# Mutating an antibody Fv against a TrmB family regulator

The target, a DPANN-group TrmB family transcriptional regulator: MSLNPYERAILSVLLNSRRSLTTGEIAERSRISWNTAEKYLKYLMERGWVKRSQWGSRYYWKAIVKHRY

The starting Fv: VH: QVQLQESGPGLVKPSETLSLTCSVSGASISDYFWIWIRQPAGKGLEWIGRFYPGLSPSYNPSLRSRVTMSVDTSKNQFSLKLTSVTAADTAVYYCARSDPSLPALLTAAYWGQGTLVTVSS VL: DIQMTQSPATLSASVGDRVSITCRASQSIDYALAWYQQKPGKAPKLLIYKADNLASGVPSRFSGSGSGSEFTLTISSLQPDDFAIYYCQQNYDMLSTFGQGTKVEIK

Co-folded model of the target and the binder:
């Protein structure tokens, strides 16, 4: 299943970071809304492109390196 | 192979609009980031803007009020308009495409040869 | 705006020298840095992305290092073909910024 433009932008941001990022950090760096970032992060997680962890009330996201880009 | 070529008038009068087109062969416009960069003679590179079809364009804040980028998918071309030009806008203008790999998606991996635009009365 | 500052502005070196160019960001940009080479009258060429990954076809004498706010481009043994201007570019966000350039010239 191909990646759409939002998913590609999100993954580029994550792949250039050494740490997990919050939904807000991803949205700001990708220049998309928080709701758009959350929507596509969930789609990416369902397809195994990203992992989510929780710290307090915030979700943190990291790209799964095993995927060929 | 991907090839990009800038085209447009080499001379533009002050206060008018600079218009450039980038013709793309070897790749579809639909699938990449497309970029404009400029370089005044003897000076450094200045990023103008980028877009990906389906995303809002991102423009250099210092130029944002004067810059518009557009795409014509039927001609496989993308364009730059810069309004209200002055002598400070004299530069070589390059169009470019991003690398398709995700870690390099925001780089300028493929470049046109550049076209000189002179702003002079 | 994320500002990128290169040093030195000009570097004089001989064939065979090991040379290094520094790029500093006004804030942390993680690994999100690219390096370009530009020869007179030609478009720039991508050398390195994500701080230390060589682009396709780039000779192994080029290497990048650093993260956060300070980055280095190194040429391990300078060749005649390497006399050029080098630019860094931040790719941290969609509003990319170039450094002002470093000219590497023959001593």
């Amino acid at each position: 299943m191909s990646l759409n433009p939002y998913e590609r932008a999100i993954l580029s941001v994550l792949l250039n970071s050494r740490r997990s990022l919050t939904t807000g950090e991803i949205a700001e760096r990708s220049r998309i809304s928080w709701n758009t970032a959350e929507k596509y992060l969930k789609y990416l997680m369902e397809r195994g492109w990203v992992k989510r962890s929780q710290w307090g009330s915030r979700y943190y996201w990291k790209a799964i390196v095993k995927h060929r880009y | 192979q991907v090839q990009l070529q800038e085209s447009g008038p080499g001379l533009v009068k002050p206060s008018e609009t600079l218009s450039l087109t980038c013709s793309v062969s070897g790749a579809s416009i639909s699938d990449y980031f497309w970029i404009w960069i400029r370089q005044p003679a003897g000076k450094g590179l200045e990023w103008i803007g980028r877009f990906y079809p389906g995303l809002s364009p991102s423009y250099n804040p210092s130029l944002r009020s004067r810059v518009t980028m557009s795409v014509d998918t039927s001609k496989n071309q993308f364009s730059l308009k810069l309004t209200s030009v002055t002598a400070a806008d004299t530069a070589v203008y390059y169009c470019a495409r991003s690398d398709p790999s995700l870690p390099a998606l925001l780089t300028a991996a493929y470049w046109g040869q550049g076209t000189l635009v002179t702003v002079s009365s | 705006d994320i500002q990128m500052t290169q040093s030195p502005a000009t570097l004089s070196a001989s064939v065979g020298d090991r040379v290094s160019i520094t790029c500093r960001a006004s804030q942390s940009i993680d690994y999100a840095l690219a390096w370009y080479q530009q020869k007179p009258g030609k478009a720039p060429k991508l050398l390195i992305y994500k701080a230390d990954n060589l682009a396709s076809g780039v000779p192994s004498r080029f290497s990048g290092s650093g993260s956060g706010s300070e980055f280095t481009l190194t040429i391990s043994s300078l060749q005649p073909d390497d006399f050029a201007i080098y630019y860094c570019q931040q790719n941290y966000d969609m509003l990319s910024t170039f450094g002002q350039g470093t000219k590497v010239e023959i001593k």

The target site combines helical residues (P5, Y6, R8, A9, L11, S12, V13, L15, N16, R29, S30) with loop residues (L3, S17, R18, R31, W49). Numbering is sequential along each chain, not by an antibody scheme.

All structures and outcomes here are computed, and none comes from an experiment. Each variant is compared with the working design, initially the starting Fv, and its mutations are kept only if it ranks higher.

## Heavy D to S at position 31, S to G at position 101

What do smaller side chains in CDR-H1 and CDR-H3 do?

The variant ranks lower. Before and after, heavy position 31 only grazes target R8 and position 101 target Y69, so contacts do not explain the drop.

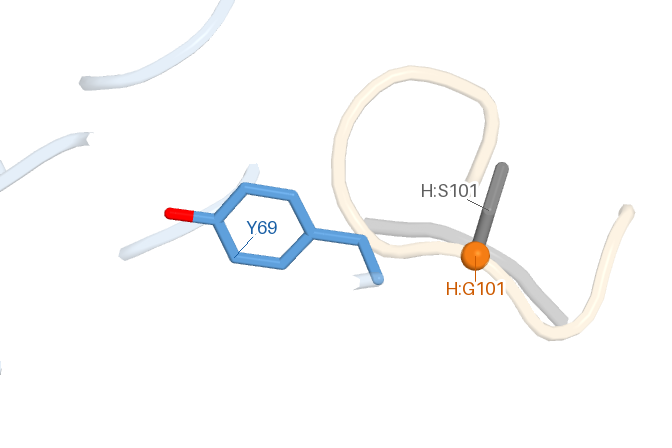
Heavy S to G at position 101 beside target Y69, with old side chain gray, new orange and target blue. The close-ups each come from a single predicted structure, whose polar contacts are dashed; some don't hold up in repeat predictions, and the text doesn't count them.

## Light D to V at position 30, Y to D at position 92

What happens when an acid moves from CDR-L1 to CDR-L3?

Predicted binding weakens greatly, and the Fv cannot be placed reliably. Valine cannot keep light D30's salt bridge to target R29, and aspartate lacks the ring of light Y92, which lies against that arginine. Either loss could matter.

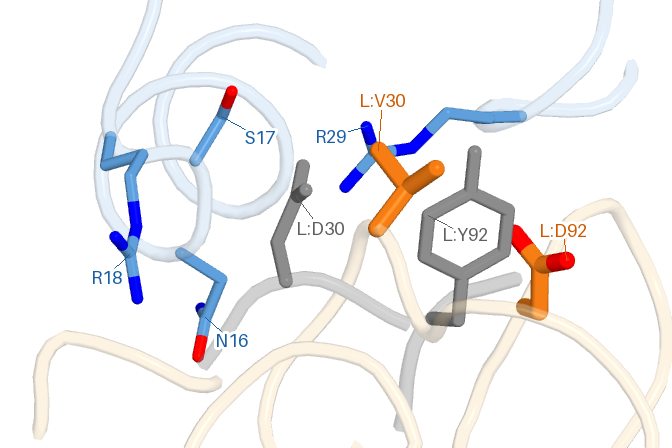
Light D to V at position 30 and Y to D at position 92, overlaid on the earlier pose with target N16, S17, R18 and R29.

## Heavy Y to F at position 52, G to I at position 54

How does a more hydrophobic CDR-H2 fare?

It ranks higher and becomes the working design. Heavy I54 trades glycine's backbone hydrogen bond to target Y6 for packing against target P5 and Y6, plausibly burying nonpolar surface. Heavy positions 52 and 100 lose hydrogen bonds to target R8, while light D93 gains a salt bridge to target R31. Neither mutation can be credited alone.

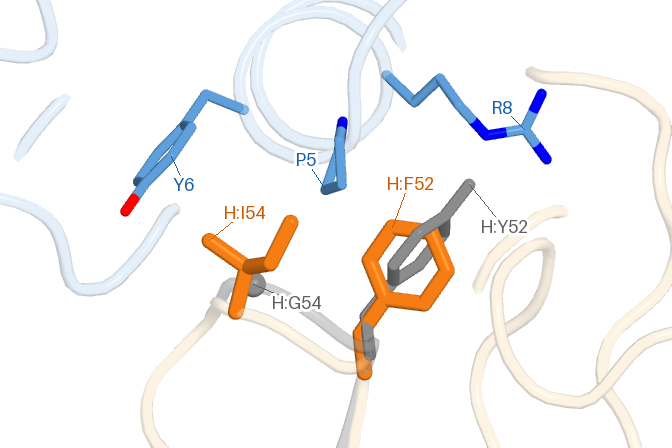
Heavy Y to F at position 52 and G to I at position 54, with target P5, Y6 and R8.

## Heavy P to F at position 103, light S to G at position 28

What follows from enlarging a CDR-H3 residue and trimming one in CDR-L1?

The modelled interaction gets much weaker. Heavy F103 still meets target L15 and Y69, but hydrogen bonds disappear between its backbone and target N16, heavy L102 and target S12, and light position 28 and target R18. Proline may hold CDR-H3 in shape.

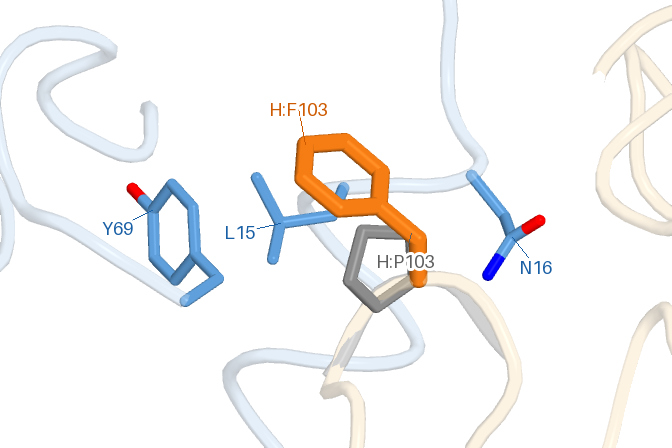
Heavy P to F at position 103, with target L15, N16 and Y69.

## Light S to T at position 28, N to G at position 91

Do these CDR-L1 and CDR-L3 mutations matter?

They are predicted to be harmful. Light S28 hydrogen-bonds to target R18, whereas threonine only brushes it. Light position 91 has no lasting target contact either way, so any effect there is probably indirect.

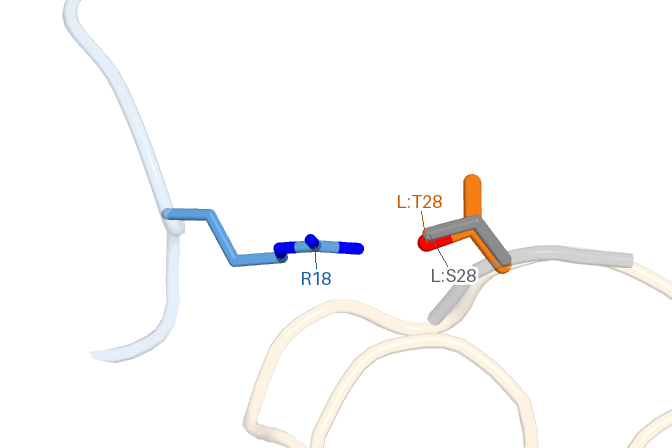
Light S to T at position 28, with target R18.

## Heavy P to T at position 103, L to T at position 106

How does CDR-H3 respond to two threonines?

The variant ranks far lower. Heavy T103 keeps target L15 and N16 but loses Y69, and heavy position 106 still skims target S12. Light Y31 loses its contacts with target N16 and S17, suggesting a disturbance that spreads between loops.

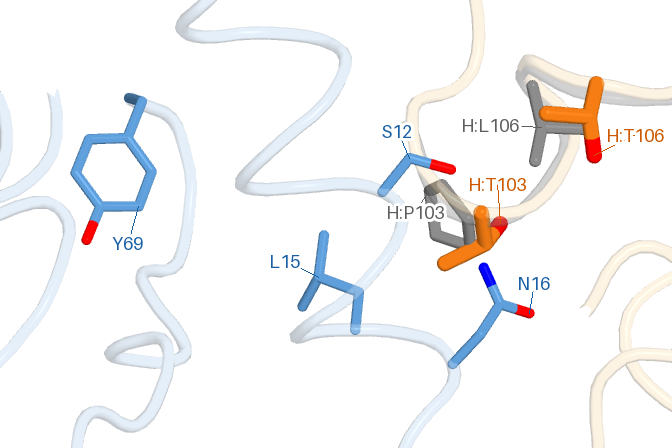
Heavy P to T at position 103 and L to T at position 106, with target S12, L15, N16 and Y69.

## Heavy L to I at position 55, light D to N at position 93

What do similarly sized replacements in CDR-H2 and CDR-L3 change?

They are predicted to weaken binding. Heavy I55 retains packing against target P5 and Y6. Neutral light N93 loses the salt bridge to target R31, and a new hydrogen bond from heavy S58 to that arginine apparently does not compensate.

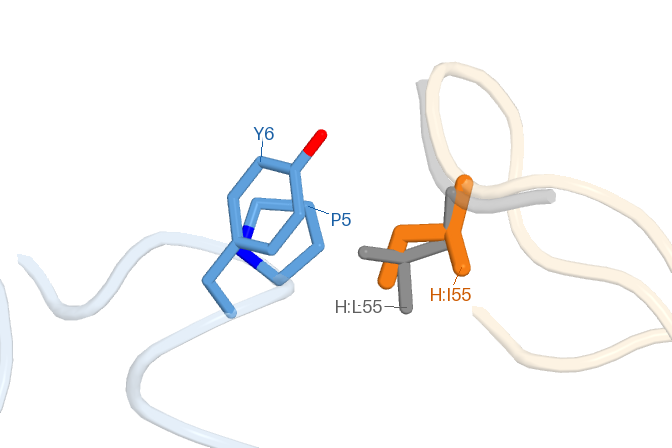
Heavy L to I at position 55, with target P5 and Y6.

## Heavy L to E at position 105, light M to L at position 94

How does an acid in CDR-H3 combine with leucine in CDR-L3?

The pair ranks far lower, without a dependable pose. Heavy L105 normally rests against target R8 and S12, and light M94 against target A9, S30 and R31. Burying glutamate may be costly even near arginine.

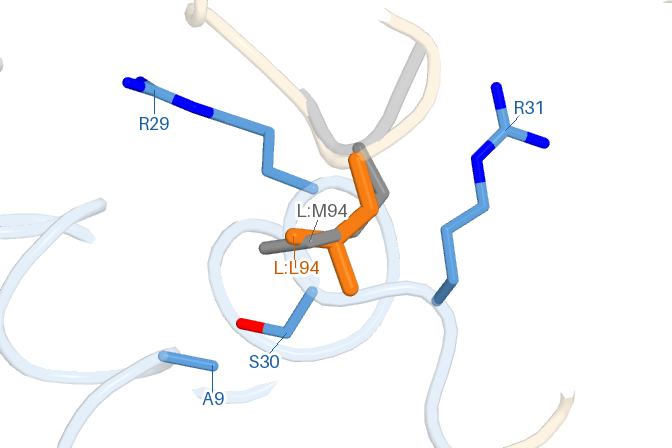
Light M to L at position 94, with target A9, R29, S30 and R31.

## Heavy P to M at position 100, S to M at position 101

What do adjacent methionines bring to CDR-H3?

They make the modelled interaction much weaker. Contacts with target R8 and Y69 stay marginal and offer no explanation; altered loop shape is one possibility.

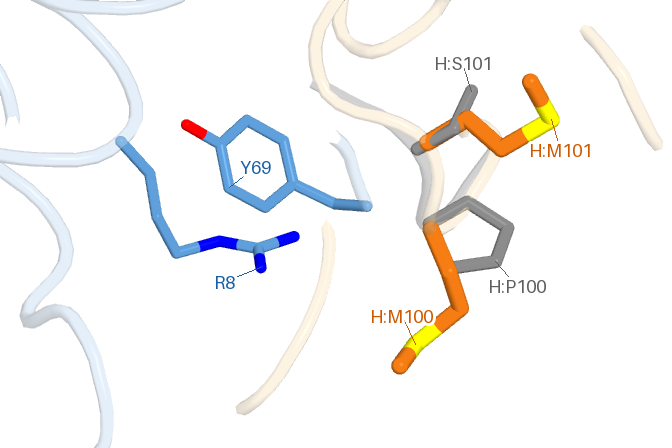
Heavy P to M at position 100 and S to M at position 101, with target R8 and Y69.

## Heavy P to F at position 53, L to Y at position 102

How do extra aromatics in CDR-H2 and CDR-H3 fare?

They are predicted to be very harmful, leaving the pose uncertain. Heavy L102 normally nestles among target R8, L11, L15 and Y69, where tyrosine may not fit. Heavy P53 makes no consistent contact but could shape its loop.

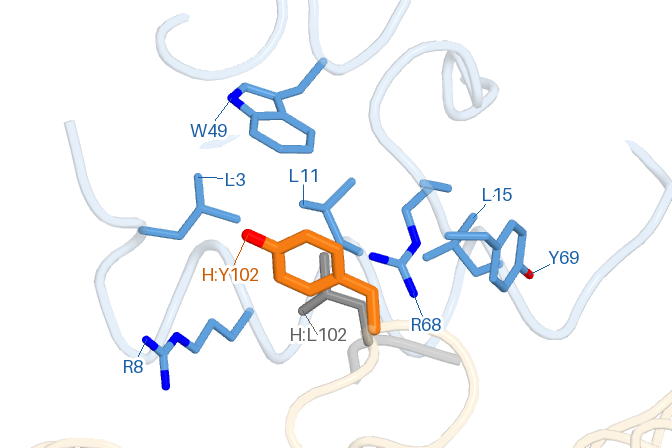
Heavy L to Y at position 102, with target L3, R8, L11, L15, W49, R68 and Y69.

## Heavy L to G at position 105, light I to P at position 29

What comes of altering backbone flexibility in CDR-H3 and CDR-L1?

Predicted binding falls sharply, and no reliable pose emerges. Glycine removes the side chain lying against target R8 and S12. Light I29 scarcely reaches target N16, but proline could distort CDR-L1.

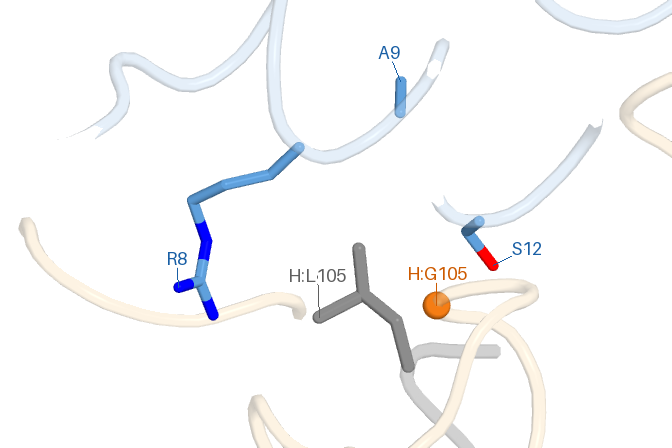
Heavy L to G at position 105, overlaid on the earlier pose with target R8, A9 and S12.

## Heavy L to Q at position 55, L to F at position 105

What does replacing these CDR-H2 and CDR-H3 leucines do?

The ranking drops steeply. Polar heavy Q55 keeps target Y6 but loses P5, while heavy F105 keeps target R8 and exchanges S12 for P5. Heavy L102 gains target W49, heavy L106 gains target S12, and heavy P103 loses target Y69. The larger ring may displace the loop.

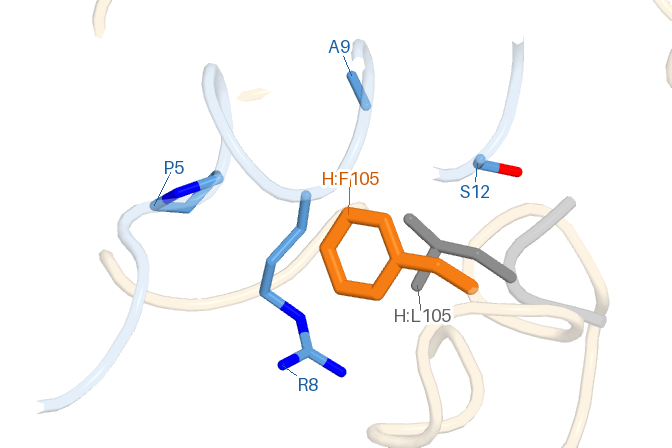
Heavy L to F at position 105, with target P5, R8, A9 and S12.

## Light D to I at position 30, D to F at position 93

How do hydrophobic residues compare with acids in CDR-L1 and CDR-L3?

They rank far lower, with no trustworthy pose. Light D30 forms salt bridges with target R18 and R29, and light D93 with target R31. Removing both acids probably leaves those charges unmatched.

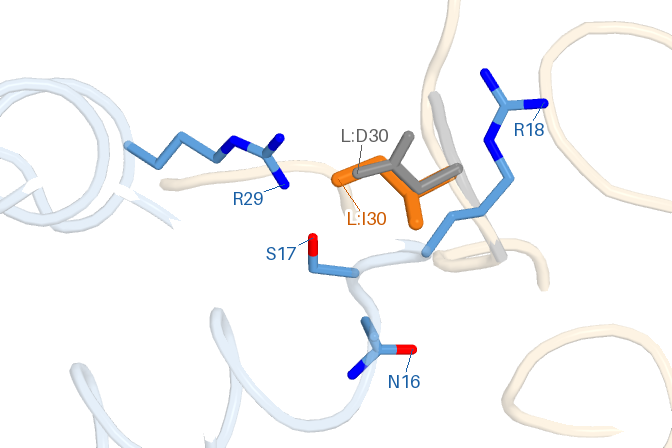
Light D to I at position 30, overlaid on the earlier pose with target N16, S17, R18 and R29.

## Heavy F to Y at position 52, light D to F at position 30

What if CDR-H2 regains tyrosine while CDR-L1 takes phenylalanine?

The modelled interaction becomes far weaker and the pose uncertain. Heavy F52 contacts target P5, as tyrosine does in the starting Fv, so losing light D30's salt bridges is the likelier cause.

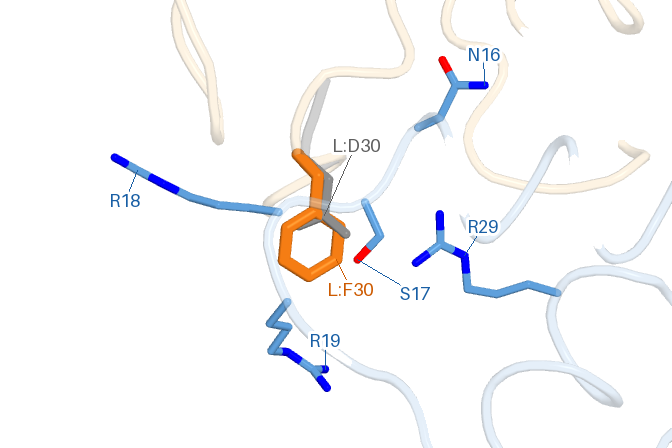
Light D to F at position 30, with target N16, S17, R18, R19 and R29.

## Heavy F to Y at position 52, light Y to F at position 92

What if CDR-H2 regains tyrosine while CDR-L3 takes phenylalanine?

This pair is predicted to strengthen binding and is kept. Heavy Y52 still meets target P5, and light F92 target R29. Heavy P100 recovers its backbone hydrogen bond to target R8 and light D30 gains one to target R18's backbone, though heavy P103 loses target Y69. The added bonds may explain the gain, but neither mutation is isolated.

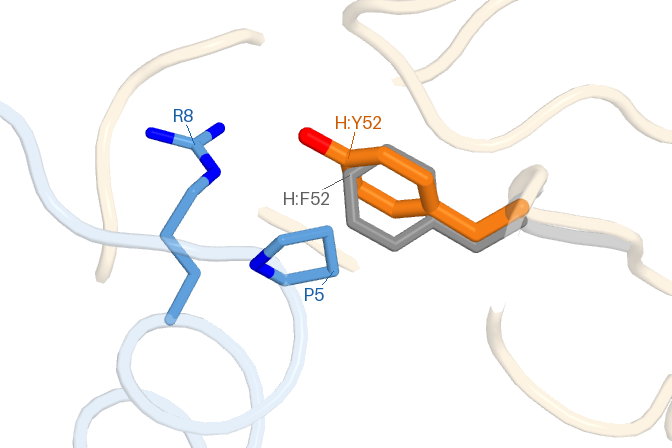
Heavy F to Y at position 52, with target P5 and R8.

## The resulting design and the target's preferences

The last variant is the best overall: VH: QVQLQESGPGLVKPSETLSLTCSVSGASISDYFWIWIRQPAGKGLEWIGRFYPILSPSYNPSLRSRVTMSVDTSKNQFSLKLTSVTAADTAVYYCARSDPSLPALLTAAYWGQGTLVTVSS VL: DIQMTQSPATLSASVGDRVSITCRASQSIDYALAWYQQKPGKAPKLLIYKADNLASGVPSRFSGSGSGSEFTLTISSLQPDDFAIYYCQQNFDMLSTFGQGTKVEIK

It ranks above the start, differing by heavy G to I at position 54 and light Y to F at position 92.

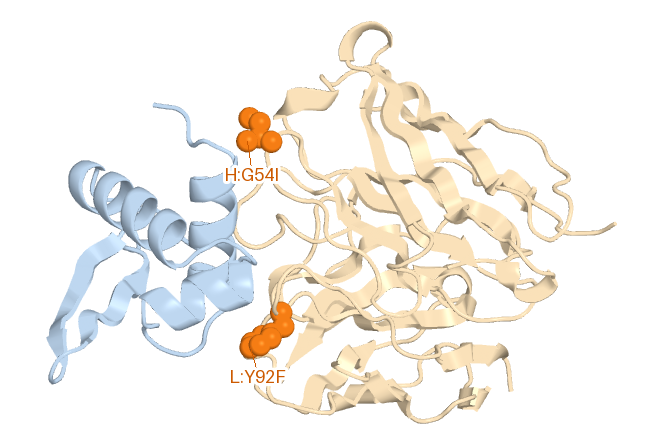
The final complex, with target pale blue, binder pale orange and side chains differing from the start as orange spheres.

The predictions favor hydrophobic packing on the target's helical surface: heavy Y52, I54 and L55 around target P5 and Y6, and heavy L102, P103 and L105 along target R8 to N16, supported by backbone hydrogen bonds. They also favor acids at light 30 and 93 facing target R18, R29 and R31, an aromatic at light 92, and hydrogen bonds from light S28 and Y31.

Because mutations come in pairs, individual preferences remain inferences. Still, the predictions argue against removing those acids, replacing the CDR-H3 prolines, or changing the size or polarity of heavy L102 and L105.